Interviewer: An arginine on one helix of the target, an integration host factor-like helix-two turn-helix domain-containing protein from an Actinomycetes bacterium, meets two acidic side chains of a nanobody at once.

The target sequence is: MSPALLTELRHEIASLCRQIASGQRSFVSLISLSESSRTAAESYVYVVKALEAEPRIGKVRARRIMTDIGIAERCNIGSLTAHQVEQLKAALHS

The starting nanobody is: QVQLVESGGGLVQSGDSLRLSCTASGRLSGIGLLGWYRQAPGKRRELVADIESSGIAYYADSVKGRFTISRDNTKDTVYLQMNSLKPEDTAVYYCNAFDGREREDYWGKGTQVTVSS

Modelled complex:
Amino acid sequence: MSPALLTELRHEIASLCRQIASGQRSFVSLISLSESSRTAAESYVYVVKALEAEPRIGKVRARRIMTDIGIAERCNIGSLTAHQVEQLKAALHS
Amino acid sequence: QVQLVESGGGLVQSGDSLRLSCTASGRLSGIGLLGWYRQAPGKRRELVADIESSGIAYYADSVKGRFTISRDNTKDTVYLQMNSLKPEDTAVYYCNAFDGREREDYWGKGTQVTVSS
Repeated sequence: MSPALLTELRHEIASLCRQIASGQRSFVSLISLSESSRTAAESYVYVVKALEAEPRIGKVRARRIMTDIGIAERCNIGSLTAHQVEQLKAALHS
Repeated sequence: QVQLVESGGGLVQSGDSLRLSCTASGRLSGIGLLGWYRQAPGKRRELVADIESSGIAYYADSVKGRFTISRDNTKDTVYLQMNSLKPEDTAVYYCNAFDGREREDYWGKGTQVTVSS
């Protein structure tokens, strides 16, 4: 991947996280997308970065949730199993 | 190594208040999430409340509006103020400290809270 494409991907990931932080999107809606519906940014963003962007979660609680489920620090959204998606939804109710 | 010691449990009547304390022998300031869990007989241990170093707090639905978690500004102590206690709050309450960078837990030995009707 070229340096220019990598820079664009990083920008898109940052924009996605800002959308979650502002409430324009939710983490739950992101993990609910089908594989074929995701953009590259939506697939490659780390679970921890997207989750910690939620206003009520924060950096440490995001890692708490991931640790309880067994999701590795560098797991990206596109690598979540269906079971892990359901576990994340359950942890984030309300 | 962090050791956590809970105190403040006891036997009280429905409607009473209690304040739990958790004191660390070690550095709580190096740990990002401090919390309280409880386990009633025959039930799983459940999160009651936690608080990040940033001040963001979370409460289980069953305790919202009745319980307040706080951290001492001088560090090493976390509190759980429990108001309007109910018999269903009866449990062993455990202090937890979670290091977000190492993703490691530290647990206290627990303190019994019993609420009679």

Numbering runs sequentially along each chain, without an antibody scheme. How do they fit together?

Designer: All structures and outcomes here are computed predictions, and real binding may differ. That arginine is target R61, salt-bridged to binder D50 and E52 in CDR2. Binder L33 in CDR1 and F98 in CDR3 lie against the same helix. Also in CDR3, N96 and D105 engage target R64, while R103 reaches target E73.

Interviewer: The first mutant has G32P and L33Y in CDR1. G32 grazes target V60, and L33 rests on target V60, R61 and R64. What happens?

Designer: The modelled interface deteriorates, and no reliable pose emerges. Proline may constrain the loop, or tyrosine may be too bulky against the helix.

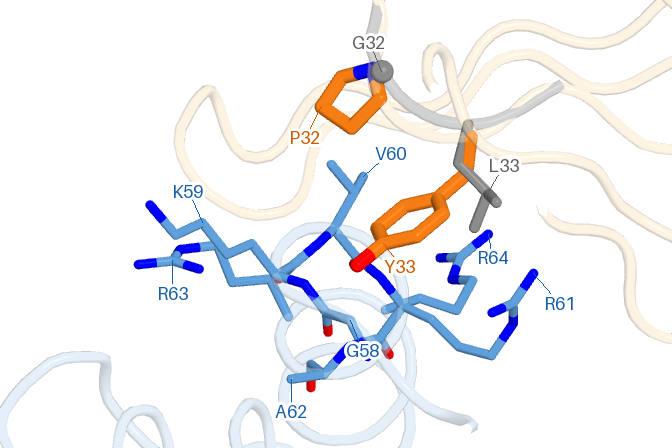
G32P and L33Y are overlaid on the earlier pose near target V60, R61 and R64, with old side chains gray, new ones orange and target residues blue. Dashes in these pictures mark polar contacts in a single prediction; the discussion ignores those that don't recur across predictions.

Interviewer: What about D50K with Y58R in CDR2? D50 pairs with target R61, which Y58 only brushes.

Designer: They are predicted to be deleterious, leaving the binder's placement uncertain. Two new positive charges probably repel R61.

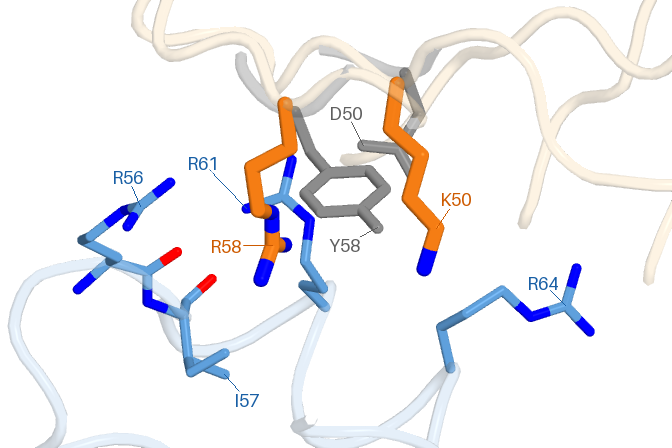
D50K and Y58R are overlaid on the earlier pose beside target R56, R61 and R64.

Interviewer: And I31F with Y58N? I31 in CDR1 has no lasting target contact, and Y58 has that light touch on R61.

Designer: The modelled interface improves, making this the running best. F31 makes no consistent contact and N58 only skims R61, though binder R103 now leans on target R63. The benefit may be indirect, and neither mutation can be credited alone.

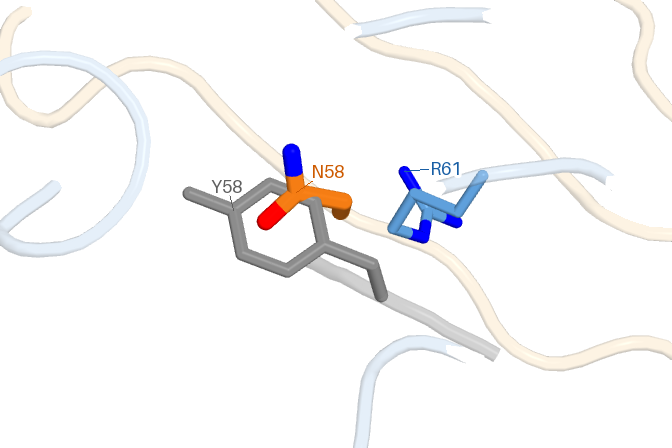
Y58N is shown beside target R61.

Interviewer: Next is G100S in CDR3, where glycine scarcely reaches target V60 and R63.

Designer: It is predicted to be strongly beneficial and joins the running best. Serine sits against both residues, while binder F98 gives up V60. The small side chain probably fills a gap, and may also steady the loop, since serine allows fewer backbone shapes than glycine.

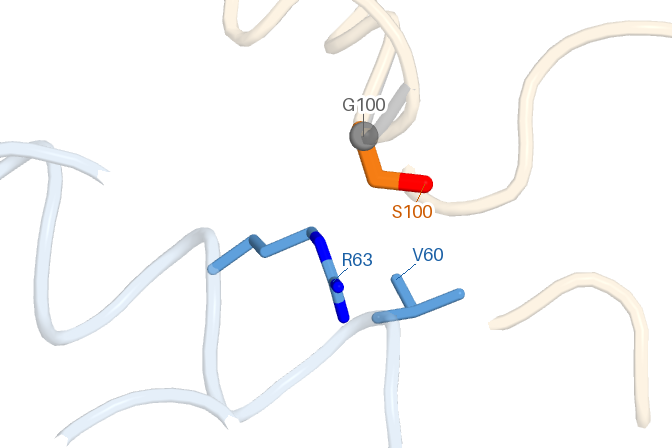
G100S is shown with target V60 and R63.

Interviewer: How does L28I fare? This CDR1 leucine has no regular contact with the target.

Designer: It is predicted to be neutral, so L28 stays. Isoleucine finds no partner either, which probably explains the indifference.

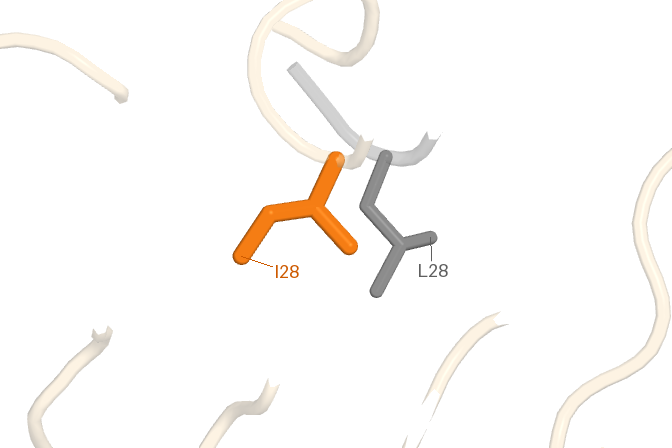
L28I is shown with no target residue near enough to draw.

Interviewer: Consider L33V with R103Y. L33 now rests on target R61 and R64. R103 lies against target R63 and M66, hydrogen-bonds to T67 and the backbone of M66 and I71, and pairs with E73.

Designer: The modelled interface deteriorates sharply, with no dependable pose. Tyrosine lacks arginine's charge and multiple hydrogen-bond donors, a plausible cause, although the shorter valine may contribute.

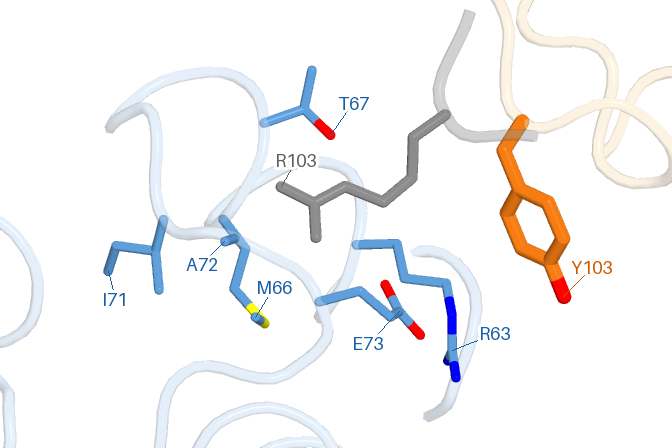
R103Y is overlaid on the earlier pose near target M66, T67, I71 and E73.

Interviewer: What if the same two residues, with those same contacts, undergo L33P and R103T?

Designer: That is predicted to be highly deleterious, and the docking is unresolved. Threonine is probably too short to span the target's helix and adjoining loop, and proline may distort CDR1.

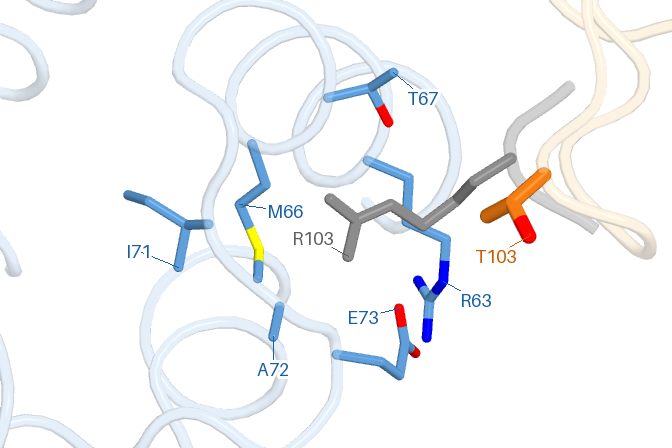
R103T is overlaid on the earlier pose near target M66, T67, I71 and E73.

Interviewer: Then come N96R and F98Y in CDR3. N96 now just brushes target R64, while F98 covers target R63, R64 and T67.

Designer: The modelled interface deteriorates greatly, and the pose changes. Binder R96 pairs with target E42 but sits near the like-charged target R25, which binder Y98 also touches. An added positive charge or ring hydroxyl may fit poorly at the original site.

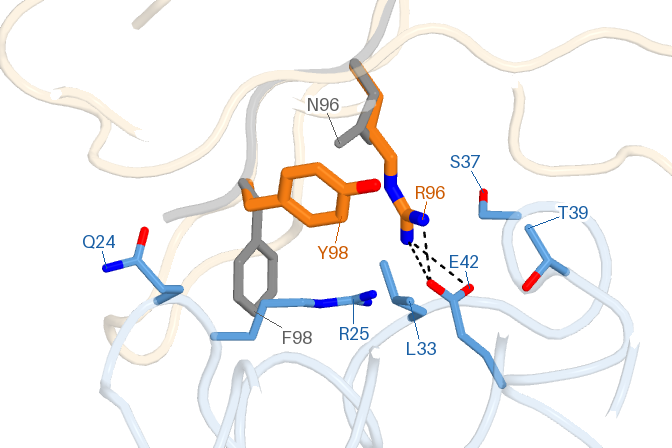
N96R and F98Y appear near target R25 and E42, with the old binder overlaid on the new pose.

Interviewer: How about D50N with R103Y? D50 bridges to target R61, and R103 has its network from target R63 to E73.

Designer: This mutant is predicted to be strongly deleterious. N50 only grazes target R64, while Y103 hydrogen-bonds to R63 and lies against R63 and E73. Binder E52 loses its bridge to R61. Binder L33 gains target V60, and binder Y37 hydrogen-bonds to target R64 and D68, but these apparently cannot replace what the two charged residues supply.

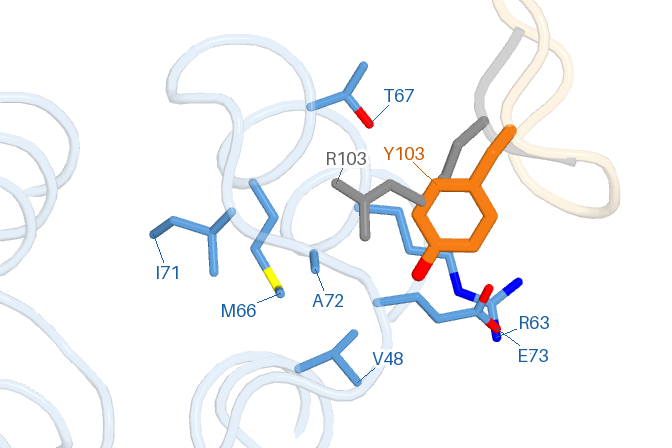
R103Y is shown among target R63, M66, T67 and E73.

Interviewer: And G32N with D105E? G32 lightly touches target V60, and D105 forms a salt bridge with target R64.

Designer: The modelled interface deteriorates markedly, although both new residues keep those contacts. Binder E52 shifts from target R61 to G58 and V60, binder S100 loses V60, and binder R103 loses target R63. The larger side chains may nudge the binder out of register, but the contacts give no clear cause.

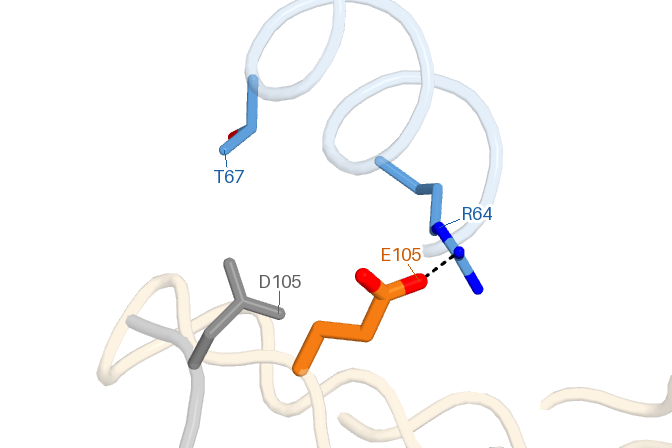
D105E is shown with target R64 and T67.

Interviewer: What of L33G and D50G? L33 lies on target R61 and R64, and D50 pairs with R61.

Designer: Together they are predicted to be very deleterious, with no trustworthy pose. Glycine offers neither a nonpolar side chain nor a charge, so R61 presumably loses both kinds of support.

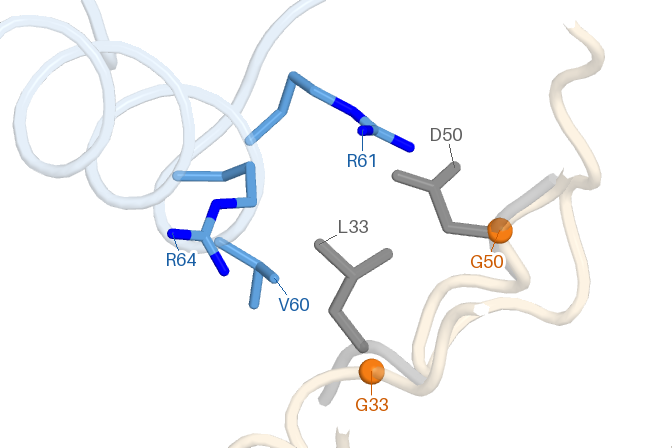
L33G and D50G are overlaid on the earlier pose near target V60, R61 and R64.

Interviewer: Now take G30D and G32T in CDR1. G30 has no persistent target contact, and G32 skims target V60.

Designer: The modelled interface improves, and both enter the running best. D30 just reaches V60, and T32 has no stable contact. Binder L33 and E52 settle onto V60 and binder N58 onto target R61, while E52 loses its salt bridge. Replacing the glycines may reshape the loop and seat nearby residues better.

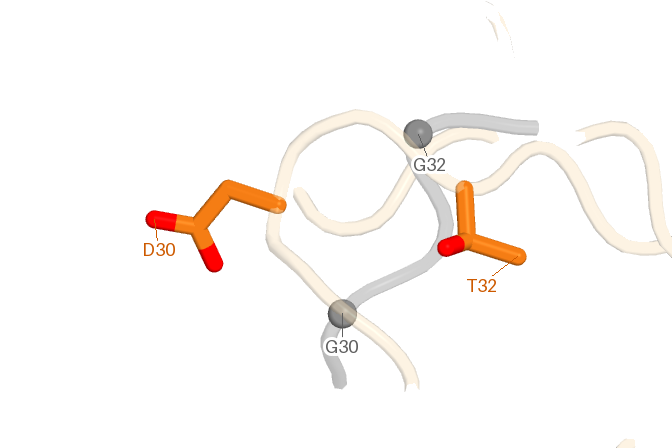
G30D and G32T are shown with the old binder overlaid on the new pose and no target residue near enough to draw.

Interviewer: What does F98L do alone? The ring lies across target R63, R64 and T67.

Designer: It is predicted to be severely deleterious. The binder adopts another pose, with L98 against the target's R25 and L33. Leucine is still hydrophobic, so the original site probably favors the broad, flat ring, a shape well suited to lying along arginines.

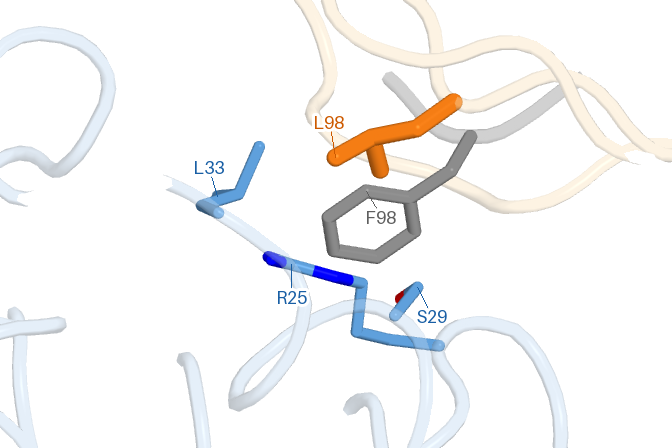
F98L appears near target R25, S29 and L33, with the old binder overlaid on the new pose.

Interviewer: Next are E52I and D105Y. E52 now rests on target V60, and D105 pairs with target R64.

Designer: The modelled interface deteriorates steeply, and no clear pose forms. Tyrosine cannot balance the charge of R64, which may matter, though branched isoleucine could also fit badly.

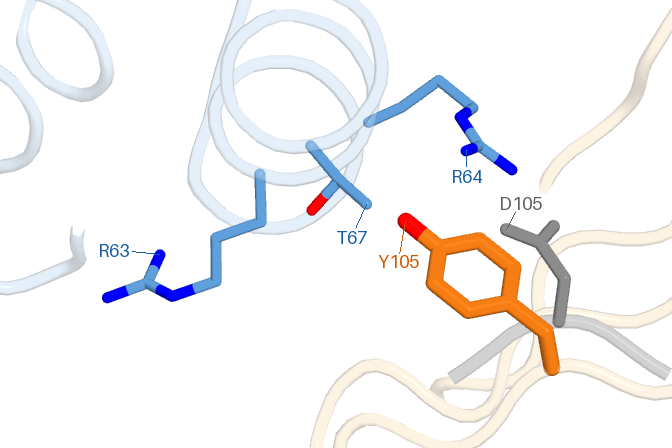
D105Y is overlaid on the earlier pose near target R63, R64 and T67.

Interviewer: And L33A with D105I? L33 touches target V60, R61 and R64, and D105 bridges to R64.

Designer: That pair is predicted to be highly deleterious, leaving the pose in doubt. R64 probably loses both its nonpolar neighbor and its charge partner.

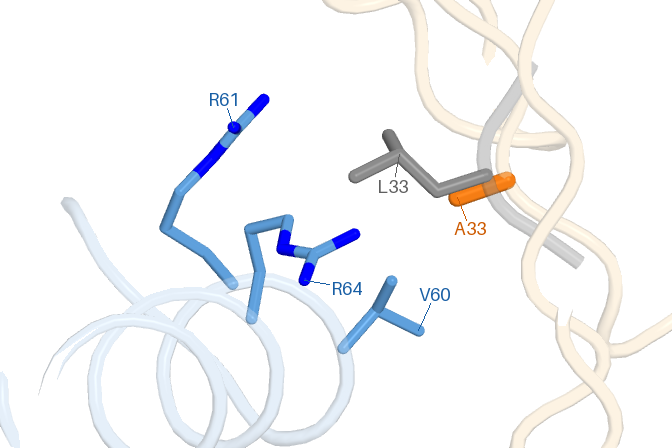
L33A is overlaid on the earlier pose near target V60, R61 and R64.

Interviewer: What about D50E with E52I? D50 holds target R61, and E52 lies against target V60.

Designer: The modelled interface deteriorates badly, without a convincing pose. Position 50 keeps its charge, so either the extra length is unsuitable or position 52 tolerates isoleucine poorly. This mutant cannot separate those possibilities.

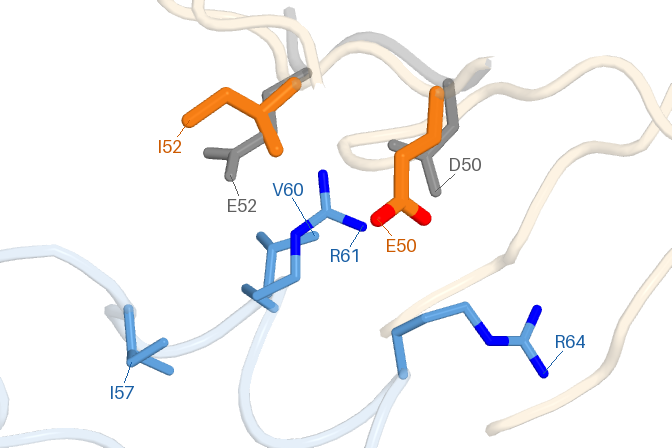
D50E and E52I are overlaid on the earlier pose near target V60, R61 and R64.

Interviewer: S100G restores the original glycine, where serine touches target V60 and R63. What follows?

Designer: The reversal is predicted to be strongly deleterious. Glycine hardly reaches either residue, and binder R103 no longer lies against target R63 and M66. Binder F31 gains target K59, V60 and R63 without compensating. This supports the idea that serine helps seat CDR3.

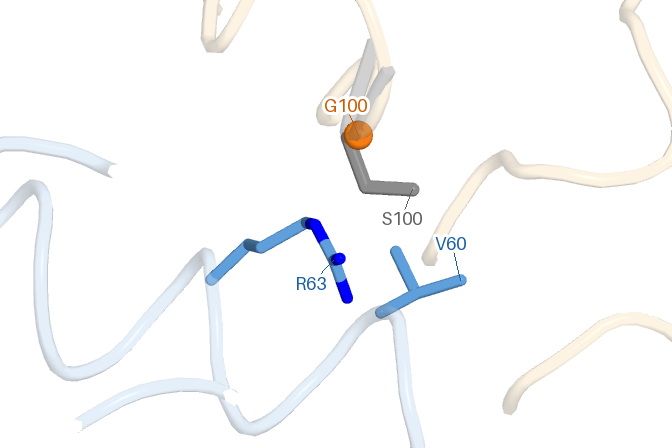
S100G is shown with target V60 and R63.

Interviewer: And D50Y with E52I, where D50 pairs with target R61 and E52 touches target V60?

Designer: The modelled interface deteriorates heavily, with no settled placement. Tyrosine removes the charge facing R61 and may crowd it, although E52I may share the blame.

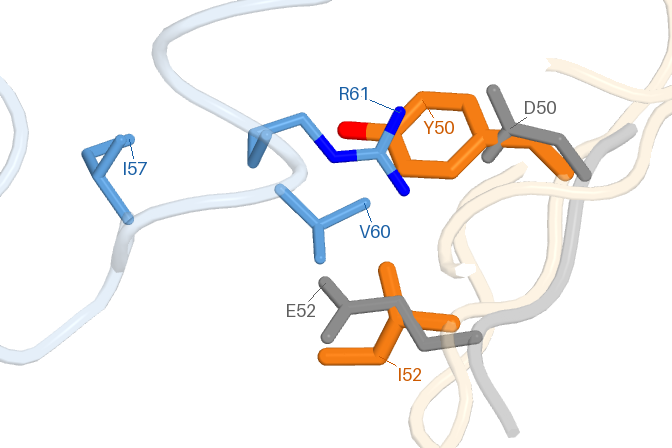
D50Y and E52I are overlaid on the earlier pose near target I57, V60 and R61.

Interviewer: Which design comes out best overall?

Designer: The one carrying G30D, I31F, G32T, Y58N and G100S. Its modelled interface improves greatly over the start and is predicted with confidence.

Its sequence is: QVQLVESGGGLVQSGDSLRLSCTASGRLSDFTLLGWYRQAPGKRRELVADIESSGIANYADSVKGRFTISRDNTKDTVYLQMNSLKPEDTAVYYCNAFDSREREDYWGKGTQVTVSS

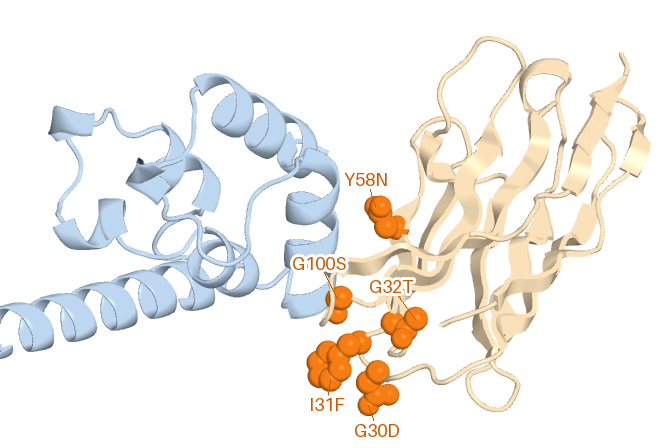
The whole final complex shows the target in pale blue and the binder in pale orange, with side chains that differ from the start as orange spheres.

Interviewer: So what does this target want from a binder?

Designer: The predictions favor matching charges around a snug fit on the arginine-rich helix. Binder aspartates at 50 and 105 face target R61 and R64, while an arginine at 103 reaches target T67, the I71 backbone and E73. Between them, they favor binder leucine at 33, phenylalanine at 98 and serine at 100, together covering target V60, R61, R63, R64 and T67. Binder E52 and N58 add contact with V60 and R61.

The evidence is cleanest at binder positions 98 and 100, where single mutations argue against leucine and glycine respectively. Paired mutations suggest avoiding a different size at 33, isoleucine at 52, arginine at 96, replacement of R103, and removal or even lengthening of the acids at 50 and 105.